Designing a nanobody against an ascovirus GIY-YIG domain-containing protein

Our target is a GIY-YIG domain-containing protein from an unclassified Ascovirus, possibly a single domain of it: MTKRKYTNSVYTKNIWCLYMIRMPCGSIYTGITSNVDKRFKQHCDGTGAKCLRSKTPLVKVYSSPCVYDHKTVARIEYEIKHRRNKSFKEKLIIDQPADLFGYIYPSLAKEEVEKKLILIKEIEDQSNNNTVSDT

Our starting nanobody, numbered sequentially along the chain, is: QVQLVESGGALVQPGGSLRLSCAASGFISSYAVMRWYRQAPGKEREWVAGMISAVKLTSYEDSVKGRFTISRDDARNTVYLQMNSLKPEDTAVYYCNVQQYGQYWGQGTQVTVSS

Predicted structure:
């Protein structure tokens, strides 16, 4: 069991998510939060982001699972806002990915899956050496 | 308020084709996201295809690319799923979904691909 070097802070907890809002003009707003329902209500009430005021009706068109720490979800937000075009965001909205990180960074996600498959195969090979394998 | 009714599900042989329809009542925004989902017995519901008319964009799950086509007829307020080269693995209840000022679901239509 490894010791933790720092206190639990809300920013290091895996409770953050990314969401997207469609405005009536067709524009997409991207945000991050630890509570999508609360934040969306703030936007609808006019107490949220300034750029969303008086842009009713607002439609929440995407919400990731709240499984990221703040640093990770902020990196994803930056990627979406500054390195991806509108067509990418529109396709993301259609696709509704449950694994947002893997959707944004497919090469990194593929490497993690391959590492896991290698480990599973090693475990299976060890089990087969110890018992008569069912095929 | 939007109501969705799917139709067109049937029993077909492998390699066959079907066209599913999703008739919508009420207003559907050009920015609405229209999707098809499916659920096989004992499995979780999975996304199949989707589109947004206003930006002329469609997207498909990998296993159906090149075989299925989603489309919309604005005059009939209907979403279609053309399914070609059907496989037994496509057997499922197919659901229409519209996301705009809320999420709306149909009751589903059964597609069975069996020899």
């Amino acid at each position: 069991m490894t010791k933790r070097k720092y206190t639990n802070s809300v920013y290091t907890k895996n409770i953050w998510c990314l969401y997207m809002i469609r405005m009536p003009c067709g524009s997409i707003y991207t945000g991050i939060t630890s509570n999508v329902d609360k934040r969306f209500k703030q936007h609808c009430d006019g107490t949220g982001a300034k750029c969303l005021r008086s842009k009713t009706p607002l439609v929440k068109v995407y919400s990731s699972p709240c499984v990221y720490d703040h640093k990770t979800v902020a990196r994803i937000e930056y990627e979406i806002k500054h390195r991806r075009n509108k067509s990418f965001k529109e396709k993301l909205i259609i696709d509704q990915p449950a694994d947002l990180f893997g959707y944004i960074y497919p090469s990194l996600a593929k490497e993690e899956v391959e590492k896991k498959l290698i480990l599973i195969k090693e475990i299976e090979d060890q089990s087969n050496n110890n018992t008569v394998s069912d095929t | 308020q939007v109501q969705l009714v799917e139709s067109g599900g049937a029993l077909v042989q492998p390699g066959g084709s079907l066209r599913l329809s999703c008739a919508a009542s009420g207003f559907i925004s050009s920015y609405a996201v229209m999707r098809w989902y499916r659920q096989a017995p004992g499995k979780e519901r999975e996304w199949v295809a989707g589109m947004i008319s206003a930006v002329k964009l469609t997207s498909y799950e990998d296993s159906v690319k090149g075989r299925f086509t989603i489309s919309r007829d604005d005059a009939r307020n209907t979403v279609y799923l053309q399914m070609n080269s059907l496989k037994p693995e496509d057997t499922a209840v197919y659901y229409c979904n519209v996301q705009q000022y809320g999420q709306y679901w149909g009751q589903g239509t059964q597609v069975t691909v069996s020899s």

All the structures and outcomes here are computed predictions, untested by experiment.

We begin with Y101F, in the binder's CDR3. Put simply, it is predicted to stick about as tightly as before. Both rings lie against the target's P57 and V59, so the tyrosine hydroxyl seems to add little. The starting sequence remains our working design.

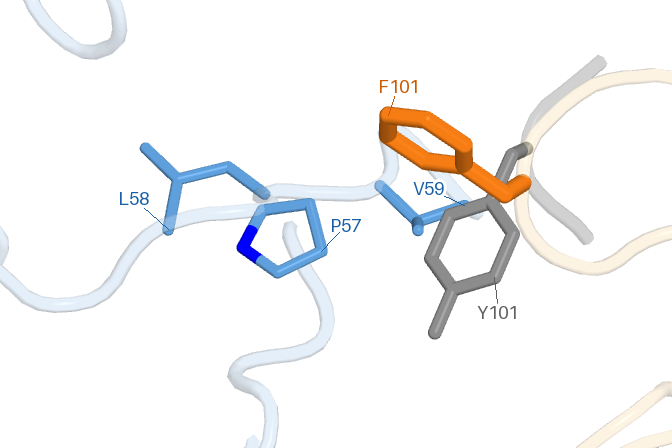
Y101F beside target P57, L58 and V59, with the old side chain gray, the new one orange and the target's residues blue. Here and below, any dashes link polar atoms that lie close in one sampled model; the description keeps to bonds found in a majority of the models.

Next, S59Y in CDR2: a much worse binder, by prediction. The serine hydrogen-bonds to the target's K91 and D95 and nestles against K91 and I94, all on a helix. With tyrosine, the binder cannot be placed reliably, perhaps because the ring is too large.

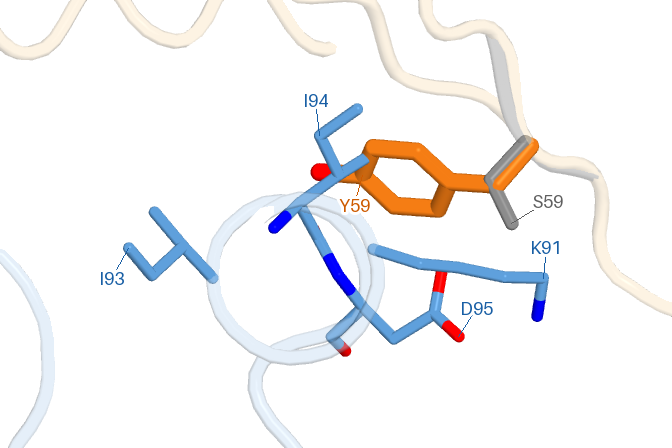
S59Y laid onto the earlier pose, near target K91, I94 and D95.

What S59T does to predicted binding is reduce it sharply. Threonine keeps a hydroxyl that might reach the target's K91 and D95, yet no dependable complex emerges. Even one extra methyl group may be too much here.

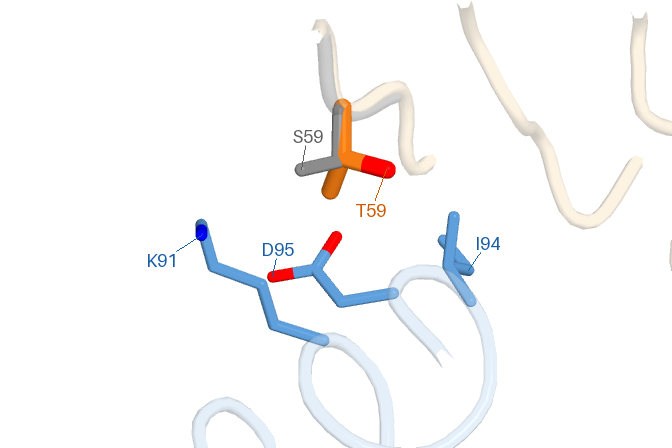
S59T laid onto the earlier pose, with target K91, I94 and D95.

With Y31D, in CDR1, computed affinity goes far down. The tyrosine rests against the target's strand residues R22 and G26. You might expect aspartate to pair with that arginine, but the binder's position becomes uncertain, suggesting that the broad ring matters more than an opposite charge.

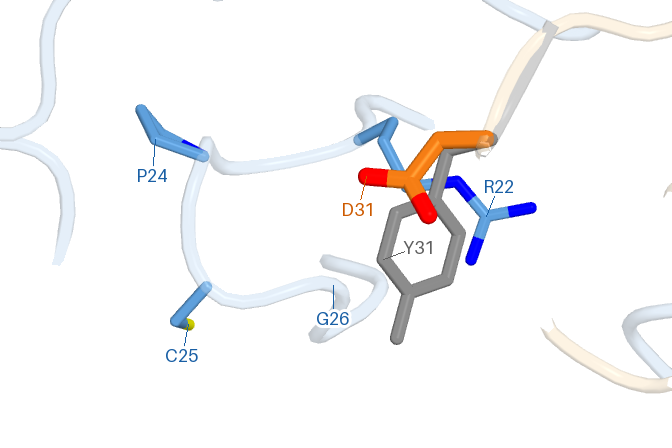
Y31D laid onto the earlier pose, near target R22 and G26.

The prediction for R35P, also in CDR1, is a large loss. The arginine hydrogen-bonds to the backbone of the target's I93 and I94 and contacts Q96. Proline cannot donate those bonds, which may be why no convincing binding arrangement appears.

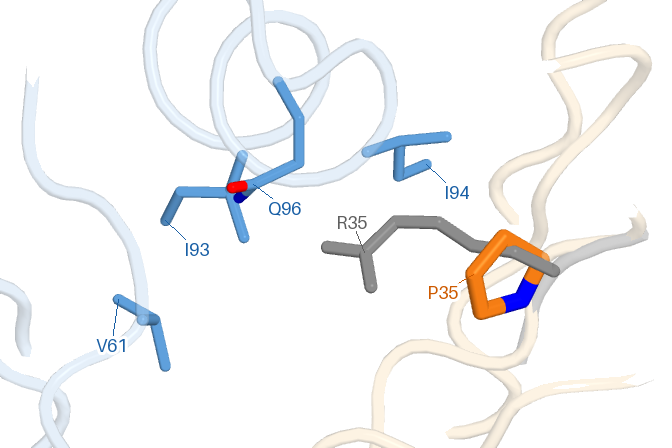
R35P laid onto the earlier pose, with target I93, I94 and Q96.

G50Y, in CDR2, is predicted to make the binder stick far less tightly. The glycine only grazes the target's I94, which could look like a gap to fill. But with tyrosine the complex is unresolved, so there may be little room.

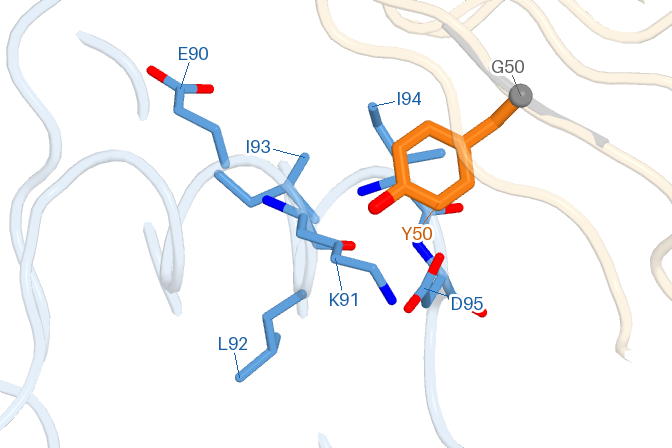
G50Y laid onto the earlier pose, beside target residues E90 to D95.

Now V55M, in the same loop: a far weaker binder in the prediction. Valine sits against the target's E90, while the methionine variant has no trustworthy placement. A compact side chain may fit better than a long, flexible one.

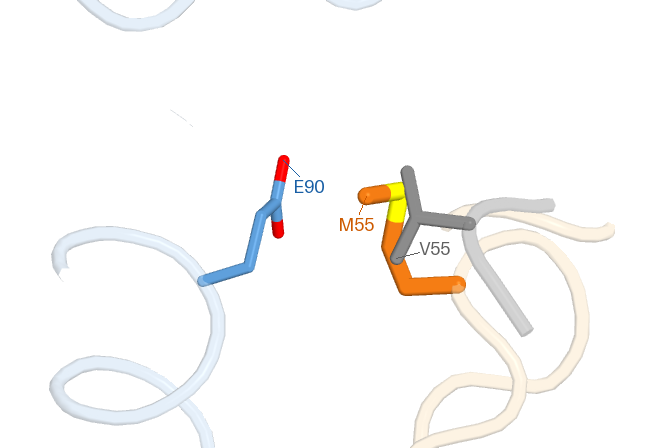
V55M next to target E90.

The effect of L57P, again in CDR2, is to cut expected binding steeply. Leucine also leans on the target's E90, and with proline the docking is uncertain. Proline shortens the side chain and constrains the backbone, and either could be responsible.

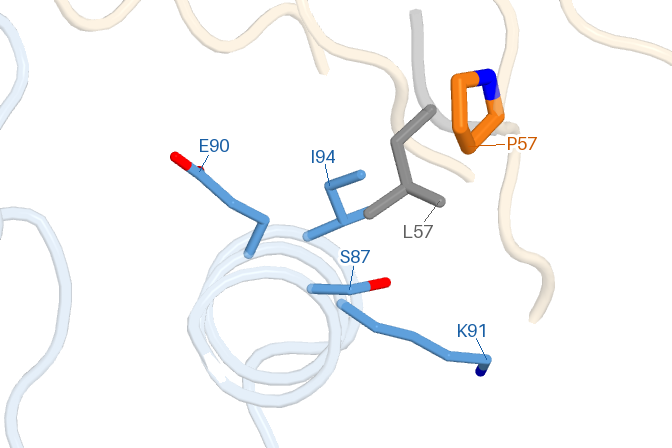
L57P with target S87, E90, K91 and I94.

Back in CDR1, R35Y sends modelled affinity well down, with no reliable complex. Tyrosine can donate a hydrogen bond, but it probably cannot reproduce the way arginine's flexible chain and several donors meet the backbone of the target's I93 and I94.

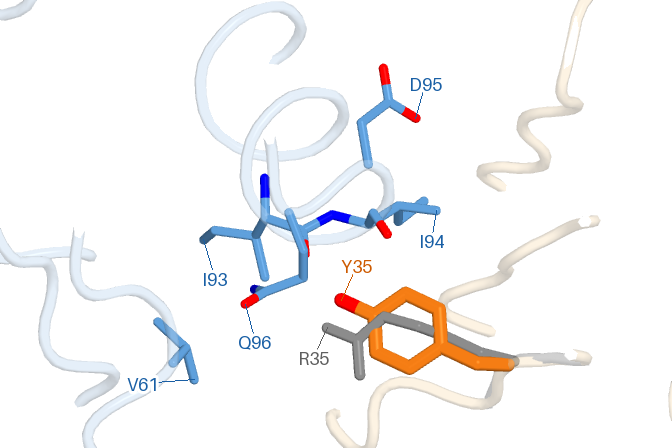
R35Y laid onto the earlier pose, near target I93, I94 and Q96.

The computed verdict on I52W, in CDR2, is a heavy loss. Isoleucine makes a nonpolar contact with the target's I94. Tryptophan is also hydrophobic but much bulkier, and the lack of a settled complex may reflect crowding.

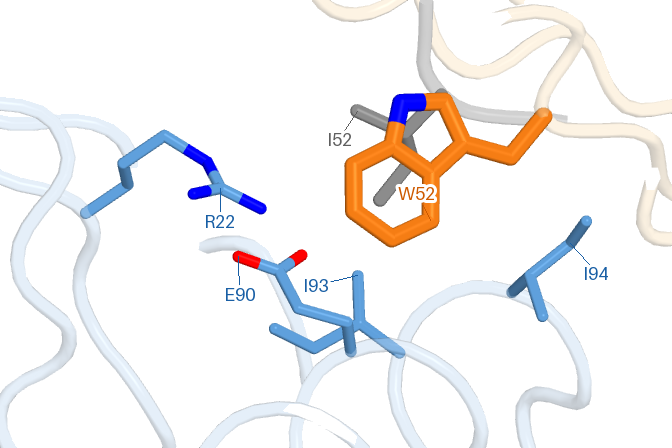
I52W among target R22, E90, I93 and I94.

Y101S, in CDR3, is predicted to make the binder stick more tightly. Where tyrosine lay against the target's P57 and V59, serine only brushes them. Since phenylalanine made no real difference, the ring appears dispensable, though the contacts don't explain why removing it helps. We carry Y101S into the working design.

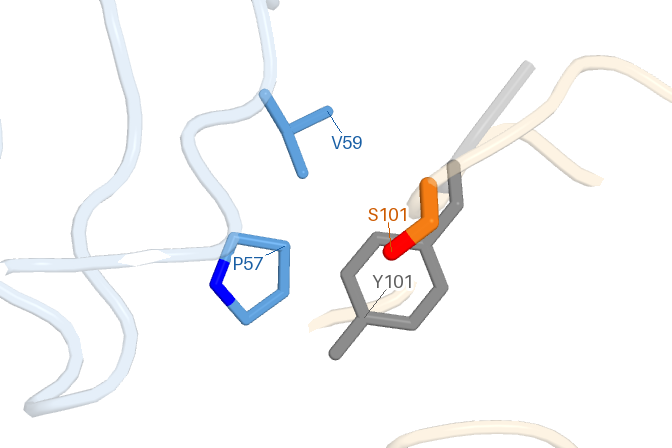
Y101S beside target P57 and V59.

Next door, Q100I: predicted to bind much worse than this new working design. Glutamine and isoleucine both make only glancing contact with the target's V59, so the contacts leave the drop unexplained.

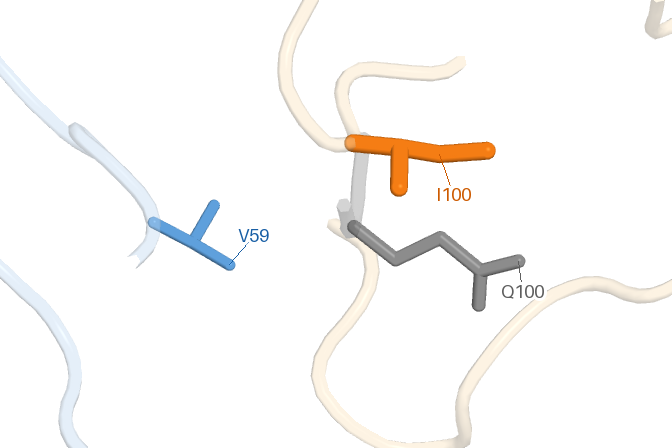
Q100I near target V59.

What Y31R does to expected binding is weaken it greatly. In place of the ring against the target's R22 and G26, we have a positive charge, and no credible complex. Repulsion from R22 is possible, but aspartate also fares badly, so losing the ring is the simpler inference.

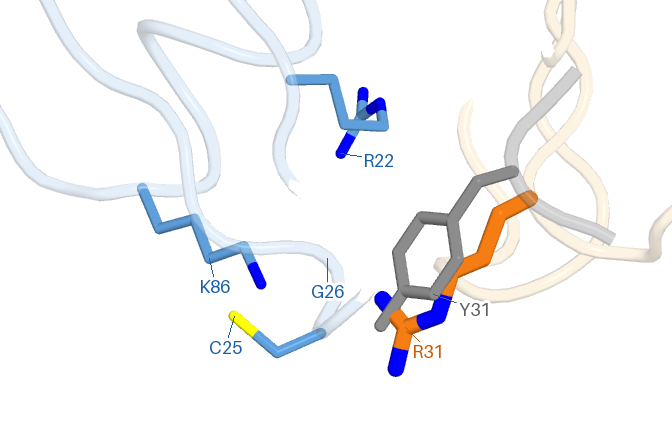
Y31R with target R22, C25, G26 and K86.

For G50I, computed affinity falls a long way. Isoleucine might seem a natural partner for the target's I94, which glycine scarcely reaches, but the binder finds no clear position. As with tyrosine, the likely problem is space.

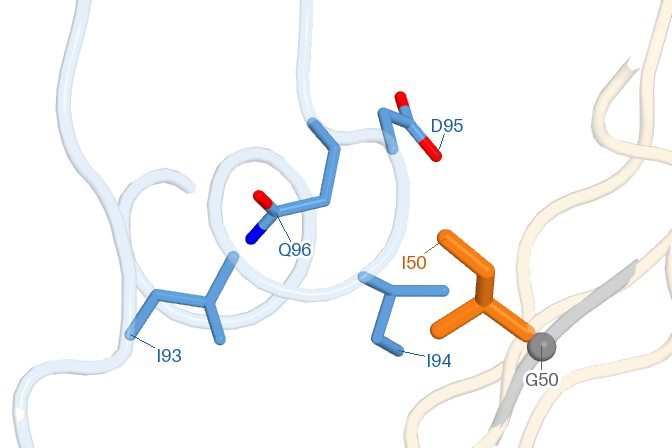
G50I laid onto the earlier pose, near target I93, I94, D95 and Q96.

The prediction for L57Q is a gain. In the working design, this CDR2 leucine contacts the target's E90, K91 and I94. Glutamine keeps all three and adds a hydrogen bond to the target's S87, plausibly because its amide suits this polar stretch of helix. Elsewhere, the binder's Q99 loses its hydrogen bond to the backbone of the target's K60, yet the balance is favorable. L57Q joins Y101S in the working design.

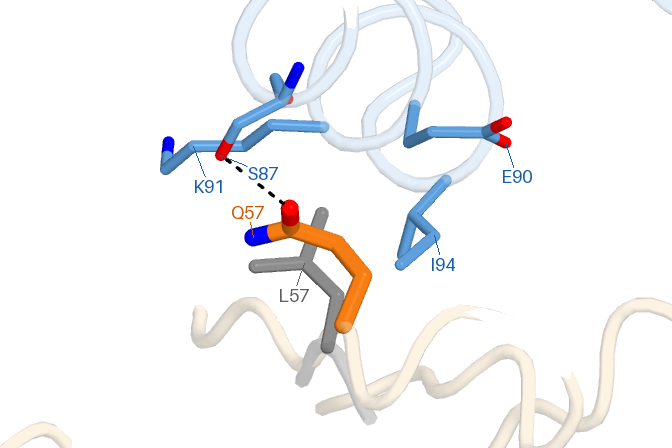
L57Q with target S87, E90, K91 and I94.

Put simply, T58V leaves predicted binding about where it was. Threonine and valine have similar shapes, and at this CDR2 position each just skims the target's I94, so the hydroxyl seems unimportant. We keep threonine.

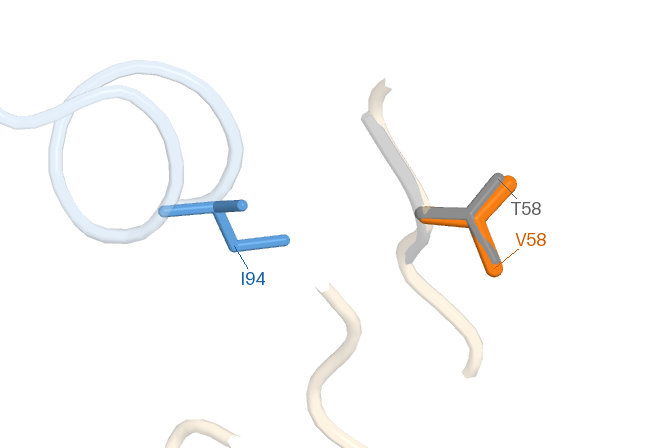
T58V beside target I94.

Then R35D: a much poorer binder, as modelled, with no dependable placement. Aspartate is short and negatively charged, and cannot replace arginine's hydrogen bonds to the backbone of the target's I93 and I94. Like proline and tyrosine, it points to a specific need for arginine's reach and donors.

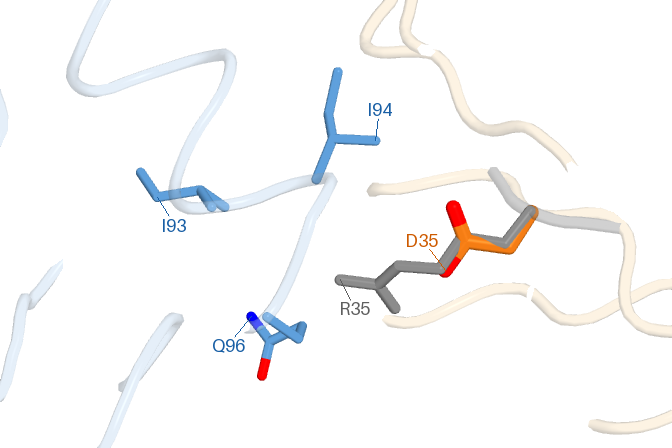
R35D laid onto the earlier pose, with target I93, I94 and Q96.

The best design overall carries L57Q and Y101S. It is predicted to bind far better than the start, although its modelled interface is only moderately certain. Here is its sequence: QVQLVESGGALVQPGGSLRLSCAASGFISSYAVMRWYRQAPGKEREWVAGMISAVKQTSYEDSVKGRFTISRDDARNTVYLQMNSLKPEDTAVYYCNVQQSGQYWGQGTQVTVSS

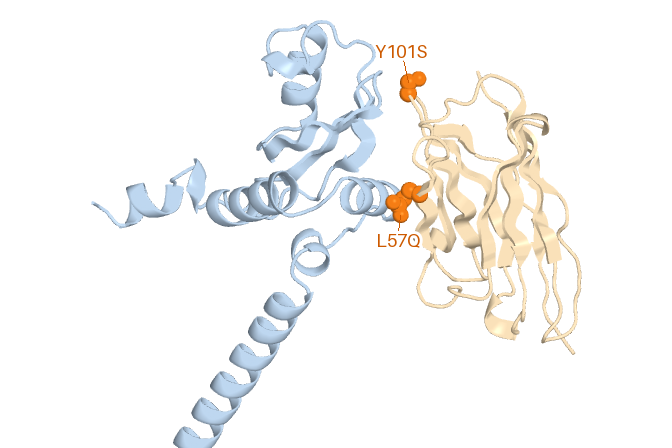
The whole final complex, with the target pale blue, the binder pale orange and the changed side chains, Q57 and S101, as orange spheres.

So what does this target want? The predictions favor a binder centered on the target's helical surface from S87 to D95. The target's I94 is the hub, met by the binder's V33, framework W47 and I52, mostly nonpolar contacts, although V33 and W47 are untested. Around it, they favor precise hydrogen bonding from the binder: R35 to the backbone of I93 and I94, a small S59 to K91 and D95, and Q57 to S87 while still lying along the helix.

On the binder, they also favor a compact V55 against the target's E90 and an aromatic Y31 against its R22 and G26. CDR3 makes little contact in the final complex. Serine does better there than either ring tried at 101, while Q100 is better left alone than made isoleucine.

The things to avoid, by these predictions, are added bulk at binder positions 50, 52, 55 and 59, a charged replacement for Y31, proline at 57, and giving up R35.